A minibinder against a molybdopterin synthase sulfur carrier subunit

The starting design was an 81-residue minibinder that laid several β-strands against the molybdopterin synthase sulfur carrier subunit from Chloroflexota. All structures and outcomes given here come from a structural model and are plausible predictions that no experiment has checked.

Target sequence: MTNTNPKELVEITIELFGQAQLITNQKEIKLKIPRIANVNDIAKPLADTYSDLVGPVIKQSGAELQSSYIANLNGVSFLSENSFELQDGDHILIFSSQAGG

Starting binder sequence: DPKDRGYVAAFRDANITVTTPDGEKIEAKEAIIYRPEPGEELSAVLVIDPDDQKLVSSEGAKITVNGETYDVDKLHVEAIN

Structure prediction before any mutation:
Amino acid sequence: MTNTNPKELVEITIELFGQAQLITNQKEIKLKIPRIANVNDIAKPLADTYSDLVGPVIKQSGAELQSSYIANLNGVSFLSENSFELQDGDHILIFSSQAGG
Amino acid sequence: DPKDRGYVAAFRDANITVTTPDGEKIEAKEAIIYRPEPGEELSAVLVIDPDDQKLVSSEGAKITVNGETYDVDKLHVEAIN
Repeated sequence: MTNTNPKELVEITIELFGQAQLITNQKEIKLKIPRIANVNDIAKPLADTYSDLVGPVIKQSGAELQSSYIANLNGVSFLSENSFELQDGDHILIFSSQAGG
Repeated sequence: DPKDRGYVAAFRDANITVTTPDGEKIEAKEAIIYRPEPGEELSAVLVIDPDDQKLVSSEGAKITVNGETYDVDKLHVEAIN
């Protein structure tokens, strides 16, 4: 389907905690997203699949996490609005906290 | 080591005890212990029973899980059953 698209997709696991886990009834969700991505590339497919996340977890745009939510790559790097590189099998932890700053 | 991977240690399905500065002890269903920025004190996000929410504050606590105790400087609490 995307053979003419130069962007490579990788498969990652989204780990959900707290309210997000309750709403989706899922602890882990597998997604295929571009290797070079930002947080919105994660939020959008979640909102498309689990519309009840829009409001409490994802902004009304359907493509942005609420400002109280943090995404963390593999337990070692917090993800910002800037782009980042992913690999197949990466884990992204999504949880609610007050962001520093 | 959670301190070195240290931005995030996440626990669920474990015995998680939160000890408040006043000495109150409550049980958490989930705890995410993380360092918001390199060099900053630890924070935690807790999922607790709604009945216990008034026993915790944002000011910090000791969190004990799997025999290890974390001193966290700031708490964020979700009250979910």

The binder's Ala10, Ile32, Tyr34 and Val45 covered a hydrophobic patch formed by the target's Phe17, Ile70, Phe78 and Phe95, and its Val8 lay against target Asn72, Gly75, Phe78 and Phe95. Around this patch, binder Arg12, Glu30 and Glu78 hydrogen-bonded to the target backbone at Leu16, Gly18 and Gln19, respectively. Binder Asp13 formed a salt bridge with target Lys27, His76 rested on target Ser97 and Gln98, and Ile80 met target Gly18 and Leu22.

The first design carried G6P, and its predicted affinity was essentially unchanged. The binder's loop glycine had made no lasting contact, whereas proline lay against target Val76 and Phe78. The added contact brought no evident benefit, and the starting design remained the running best.

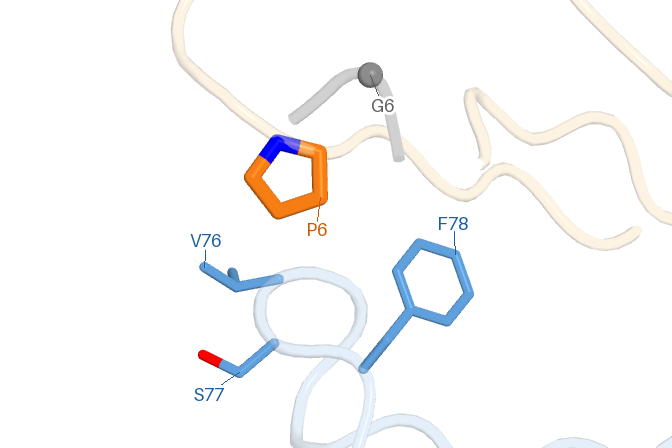
G6P near target Val76, Ser77 and Phe78, with the old binder laid onto the new pose, the old side chain in gray, the new in orange and target residues in blue. In every panel, a dashed line is a polar contact in that particular model; the text follows the consensus of the predictions, so the two can differ.

With V8A, in the binder's first strand, predicted affinity was higher. Valine had touched target Asn72, Gly75, Phe78 and Phe95. Alanine gave up that packing but formed a backbone-to-backbone hydrogen bond with Gly75, and binder Arg12 gained a salt bridge to target Glu15. The smaller side chain may have let the two proteins settle together more comfortably. This design became the running best.

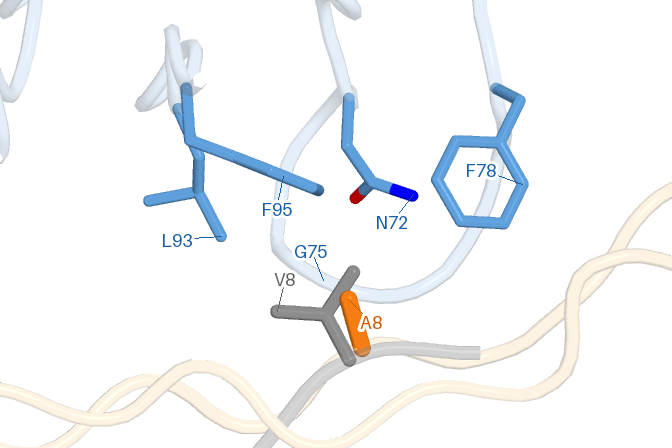
V8A with target Asn72, Gly75, Phe78, Leu93 and Phe95.

Adding I32S gave a design predicted to bind more weakly, and the mutation was dropped. Ile32, in the binder's fourth strand, had sat against target Phe17 and Phe95, but with serine the binder could not be placed reliably. A small hydroxyl-bearing side chain is probably a poor cover for two aromatic rings.

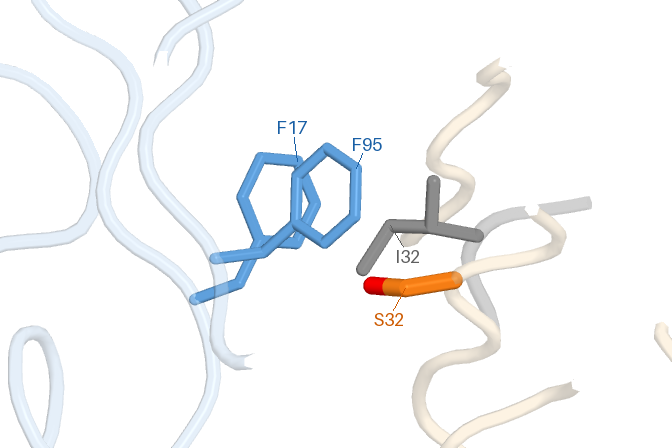
I32S beside target Phe17 and Phe95.

E78K lowered predicted affinity greatly. The glutamate, in the binder's eighth strand, had lain against target Gly18, and the lysine variant had no dependable bound structure. A carboxylate can accept hydrogen bonds from backbone NH groups, as this one apparently did at target Gln19 in the starting design. Lysine cannot, which may be why it was unsuitable.

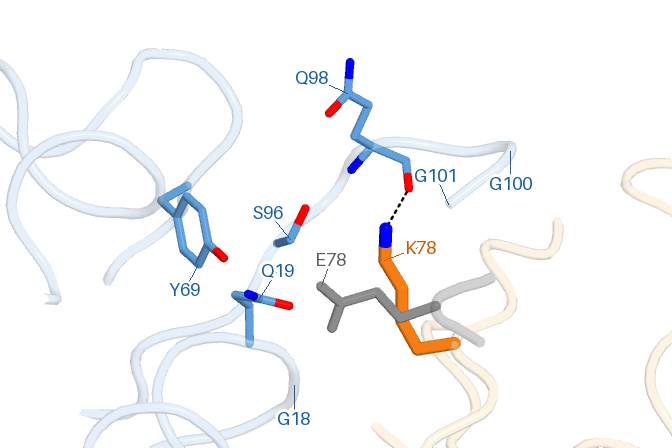
E78K with target Gly18, Gln19, Tyr69, Ser96 and Gln98.

G6P and H76N together produced a higher predicted affinity. Proline rested on target Phe78, which glycine had only grazed. In the binder's eighth strand, histidine had contacted target Ser97, while asparagine hydrogen-bonded to that residue's backbone and also reached Gln98. The salt bridge from binder Arg12 to target Glu15 disappeared. A compact amide suits exposed backbone, and the earlier neutral result for G6P points toward Asn76, but H76N was never tested alone. Both mutations joined Ala8 in the running best.

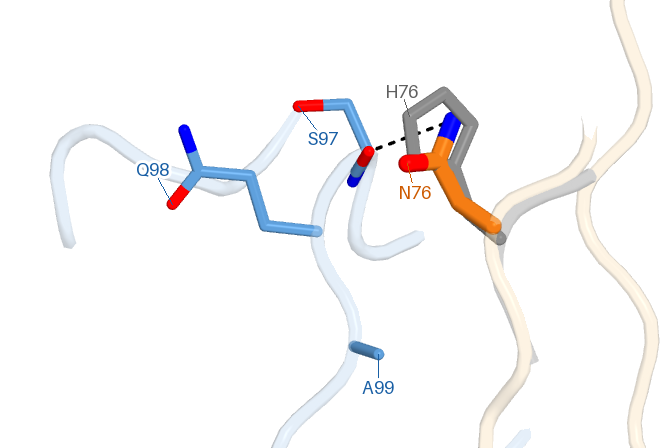
H76N beside target Ser97, Gln98 and Ala99.

The next design combined P2L, Y7F and V45L and was predicted to bind much more tightly. Binder position 2 stayed clear of the target, position 7 remained at the fringe near target Gly75 and Phe78, and Leu45, in the fifth strand, met target Phe95 as valine had. Elsewhere, binder Asn76 traded its bond to the Ser97 backbone for bonds to the backbone and side chain of target Ser96, and binder Asp13 lost its salt bridge to target Lys27. A subtle change in seating is possible, but the contacts did not explain so large a gain or single out one mutation. All three were carried forward.

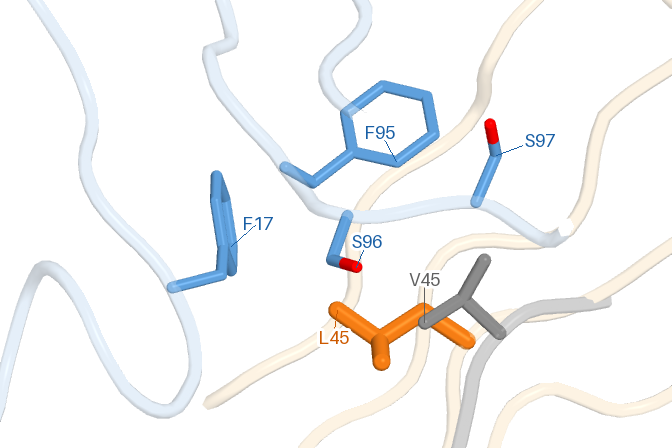
V45L with target Phe17, Phe95, Ser96 and Ser97.

Predicted affinity was far lower for A8V, A14E and E59D in combination, and the model found no convincing arrangement of the complex. Binder Ala8 had touched target Asn72 and bonded to the Gly75 backbone, whereas loop positions 14 and 59 had no regular partner on the target. The restored valine was the natural suspect, although this design could not separate the three.

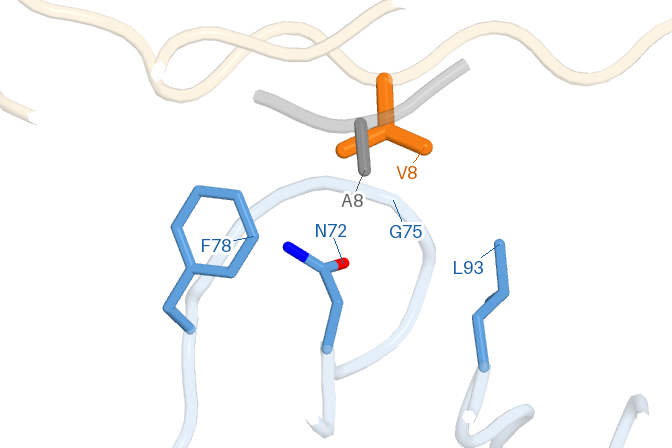
A8V with target Asn72, Gly75, Phe78 and Leu93.

A design with F7M, P36V and E78S was also predicted to bind much more weakly. Binder Met7 stayed peripheral, and Val36 pressed on target Phe78, which proline had only brushed, while Tyr34 lost contact with that ring. Serine at 78 hardly reached the target, forfeiting the glutamate's packing on Gly18 and its hydrogen bond to the Gln19 backbone. Binder Asn76 shifted its bonding from target Ser96 back to Ser97. New salt bridges, from binder Arg12 to target Glu15 and from binder Glu30 to target Lys27, did not compensate. The loss of Glu78 was a plausible cause, but not an isolated one.

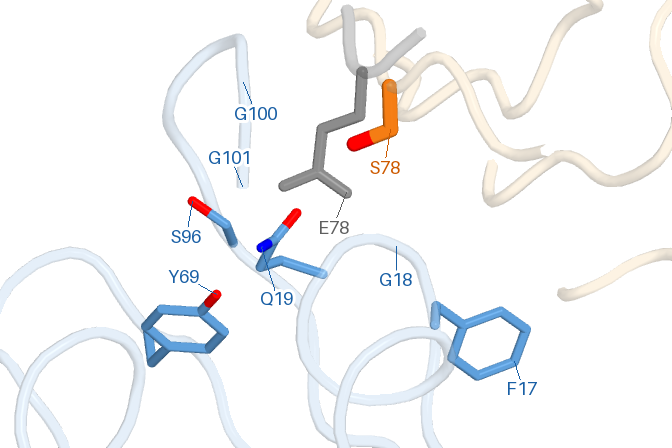
E78S with target Phe17, Gly18, Gln19, Tyr69 and Ser96.

When A8V was made alone, predicted affinity was much lower. Valine kept alanine's contact with target Asn72 and its backbone bond to Gly75, and added packing on Gly75 and Phe78. Binder Pro36 also came against Phe78, but Leu45 lost target Phe95. Since the hydrogen bond survived, the likelier fault was bulk: a branched side chain here may have nudged the binder out of its best fit despite making more contacts.

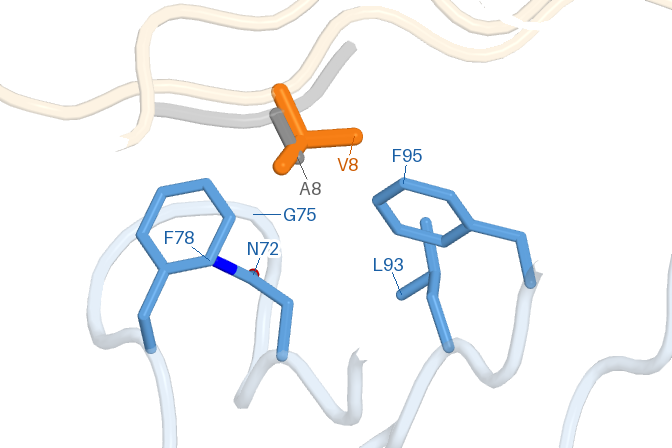
A8V among target Asn72, Gly75, Phe78, Leu93 and Phe95.

E30H led to far weaker predicted binding and an uncertain placement of the binder. Glu30, in the fourth strand, had only skimmed target Phe17 and Gly18 in the running best, so its contacts gave little warning. It had bonded to the Gly18 backbone in the starting design, however, and target Lys27 lay nearby. A flexible acid may suit those surroundings better than a largely neutral ring.

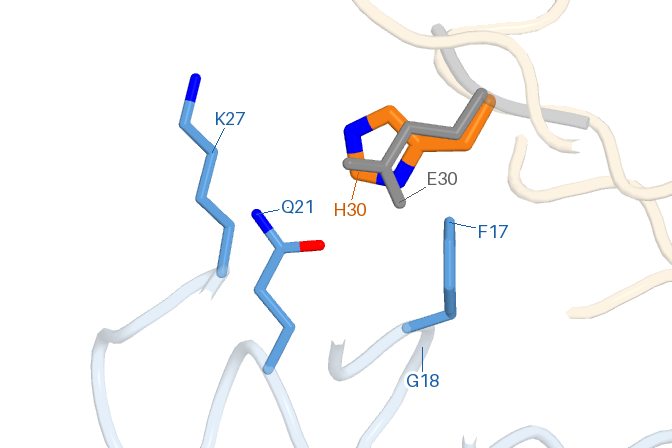
E30H with target Phe17, Gly18, Gln21 and Lys27.

E24D left predicted affinity about the same. Neither acid engaged the target from this position in the binder's third strand, and the charge was conserved. The running best kept its glutamate.

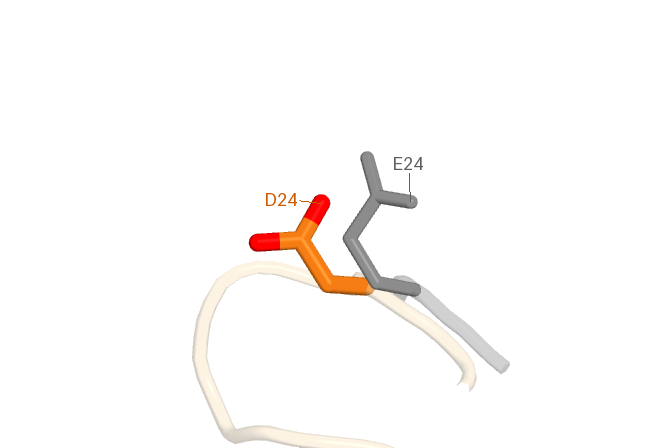
E24D, with no target residue near enough to be drawn.

The pair A8V and K54S gave a much lower predicted affinity. Valine again lay against target Asn72, Gly75 and Phe78, this time without alanine's backbone bond, and binder Leu45 again lost target Phe95. Position 54, in the binder's helix, was out of contact before and after, while binder Asp13 regained its salt bridge to target Lys27. A8V alone had been enough for a loss of this kind, and K54S did not rescue it.

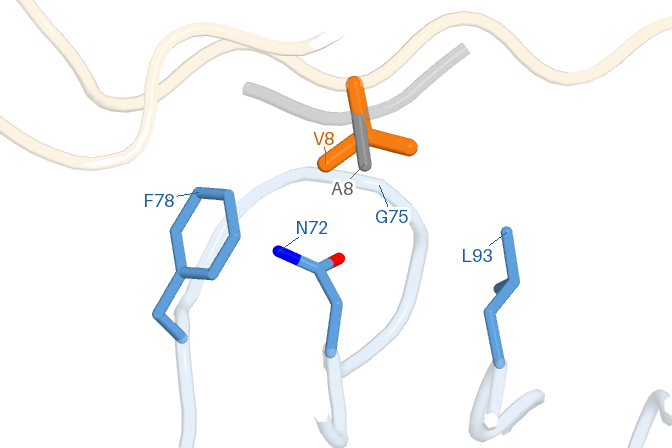
A8V next to target Asn72, Gly75, Phe78 and Leu93.

With A8N, I32Y and E78Y, the binder was predicted to bind far more weakly, and no trustworthy complex emerged. The mutations replaced the small residue beside target Asn72 and Gly75, the aliphatic cover on Phe17 and Phe95, and the acid bonded to the Gln19 backbone. Each new side chain was larger and chemically different, so any of them could have been responsible.

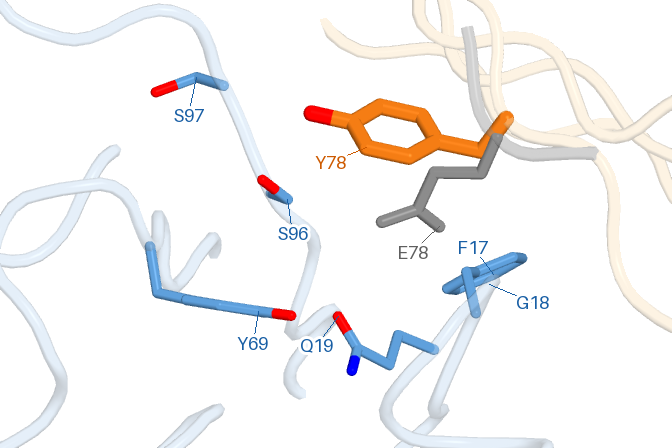
E78Y near target Phe17, Gly18, Gln19 and Tyr69, with the variant laid onto the earlier design's pose.

Combining E30T and I32M likewise made predicted affinity much lower and left the binding mode unresolved. Threonine removed the charge near target Phe17 and Gly18, and methionine put a long, flexible chain where isoleucine had met Phe17 and Phe95. The result was consistent with a need for an acid at 30, a compact branched residue at 32, or both.

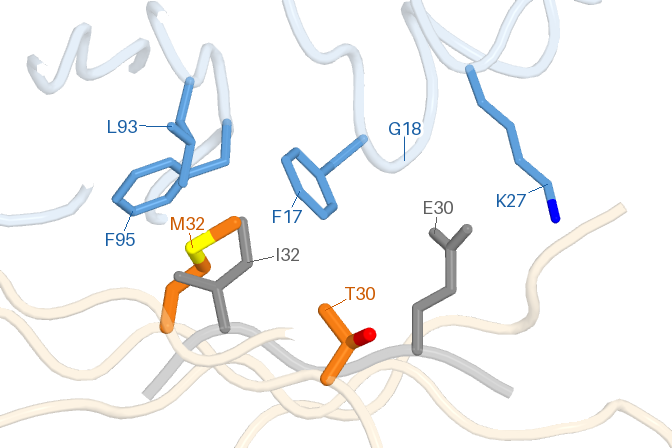
E30T and I32M with target Phe17, Gly18, Lys27, Leu93 and Phe95.

The R12E design was predicted to bind far more weakly. From a binder loop, arginine had lain against target Phe17 and Lys27 and hydrogen-bonded to the backbone of Leu16 and Lys27. The glutamate variant could not be positioned with confidence. A carboxylate cannot donate hydrogen bonds to backbone carbonyls, and it may also have been repelled by target Glu15.

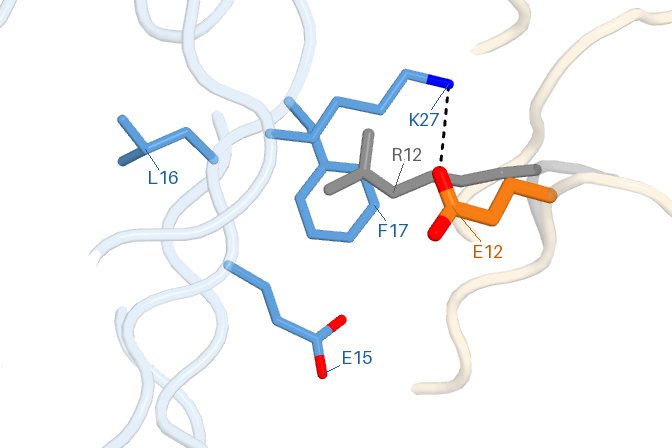
R12E with target Glu15, Leu16, Phe17 and Lys27.

For Y34K, predicted affinity was again much lower, with no well-defined complex. The tyrosine, in the binder's fourth strand, had spanned target Ile70, Phe78 and Phe95. Lysine offered no broad ring and would have brought a charge onto a nonpolar surface, probably at a considerable cost in lost hydration.

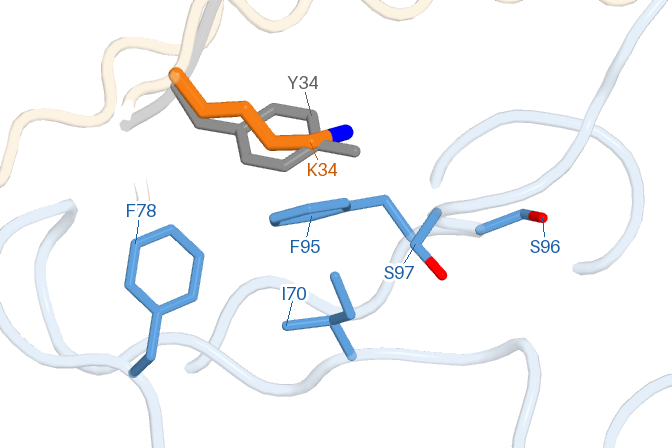
Y34K with target Ile70, Phe78, Phe95, Ser96 and Ser97.

N15P with I32V gave a design predicted to bind more tightly. Binder position 15 stayed off the target, and valine preserved isoleucine's contacts with target Phe17 and Phe95. Binder Glu30 came to rest on Phe17, while Leu45 lost its packing on Phe95 and Glu78 its packing on Gly18. Proline may have stiffened its loop, or the slightly smaller branched residue may have fitted the rings better, but the two were not tested separately. Both were kept.

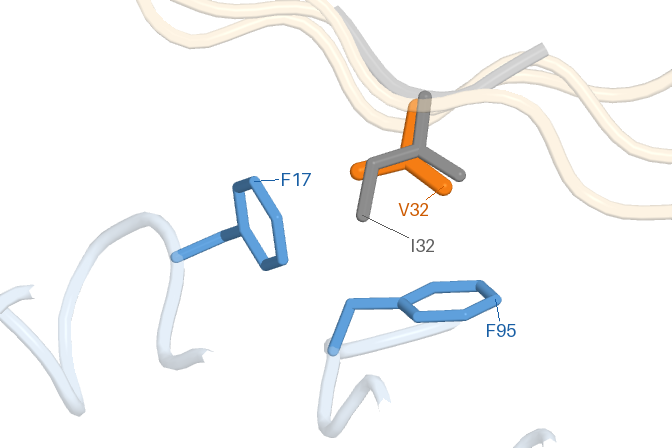
I32V against target Phe17 and Phe95.

This last design was the best overall, with a confidently modelled interface and a predicted affinity far above that of the start. It carried P2L, G6P, Y7F, V8A, N15P, I32V, V45L and H76N.

Final binder sequence: DLKDRPFAAAFRDAPITVTTPDGEKIEAKEAVIYRPEPGEELSALLVIDPDDQKLVSSEGAKITVNGETYDVDKLNVEAIN

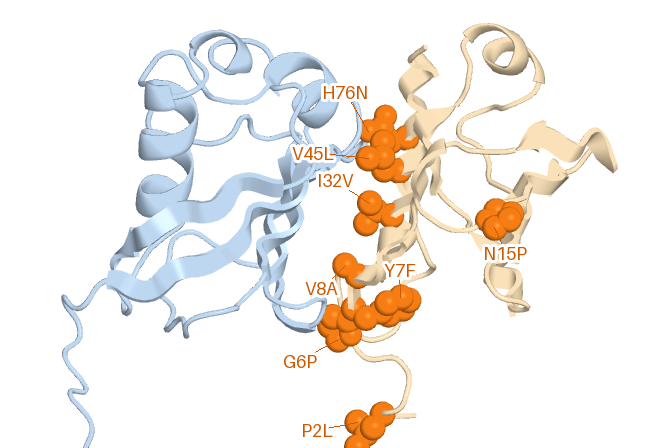
The whole final complex, with the target in pale blue, the binder in pale orange and the side chains that differ from the start as orange spheres.

For this target, the predictions favored a close-fitting nonpolar center. The binder was best served by an aromatic Tyr34 across target Ile70, Phe78 and Phe95, a branched valine or isoleucine at 32 against Phe17 and Phe95, and a small Ala8 beside Asn72 and Gly75. Binder Ala10 on target Phe17, Pro6 on Phe78, and Ile80 on Gly18 and Leu22 completed the packing.

At the rim, the predictions favored polar side chains able to bond to the target backbone: Arg12 to Leu16 and Lys27, Glu30 to Gly18, Glu78 to Gln19 and, on less direct evidence, Asn76 to Ser96. They argued against extra bulk at binder position 8, a small polar residue at 32, lysine at 34, charge reversal at 12 or 78, and replacement of the acid at 30. Additional contacts and salt bridges were not in themselves a reliable sign of tighter predicted binding.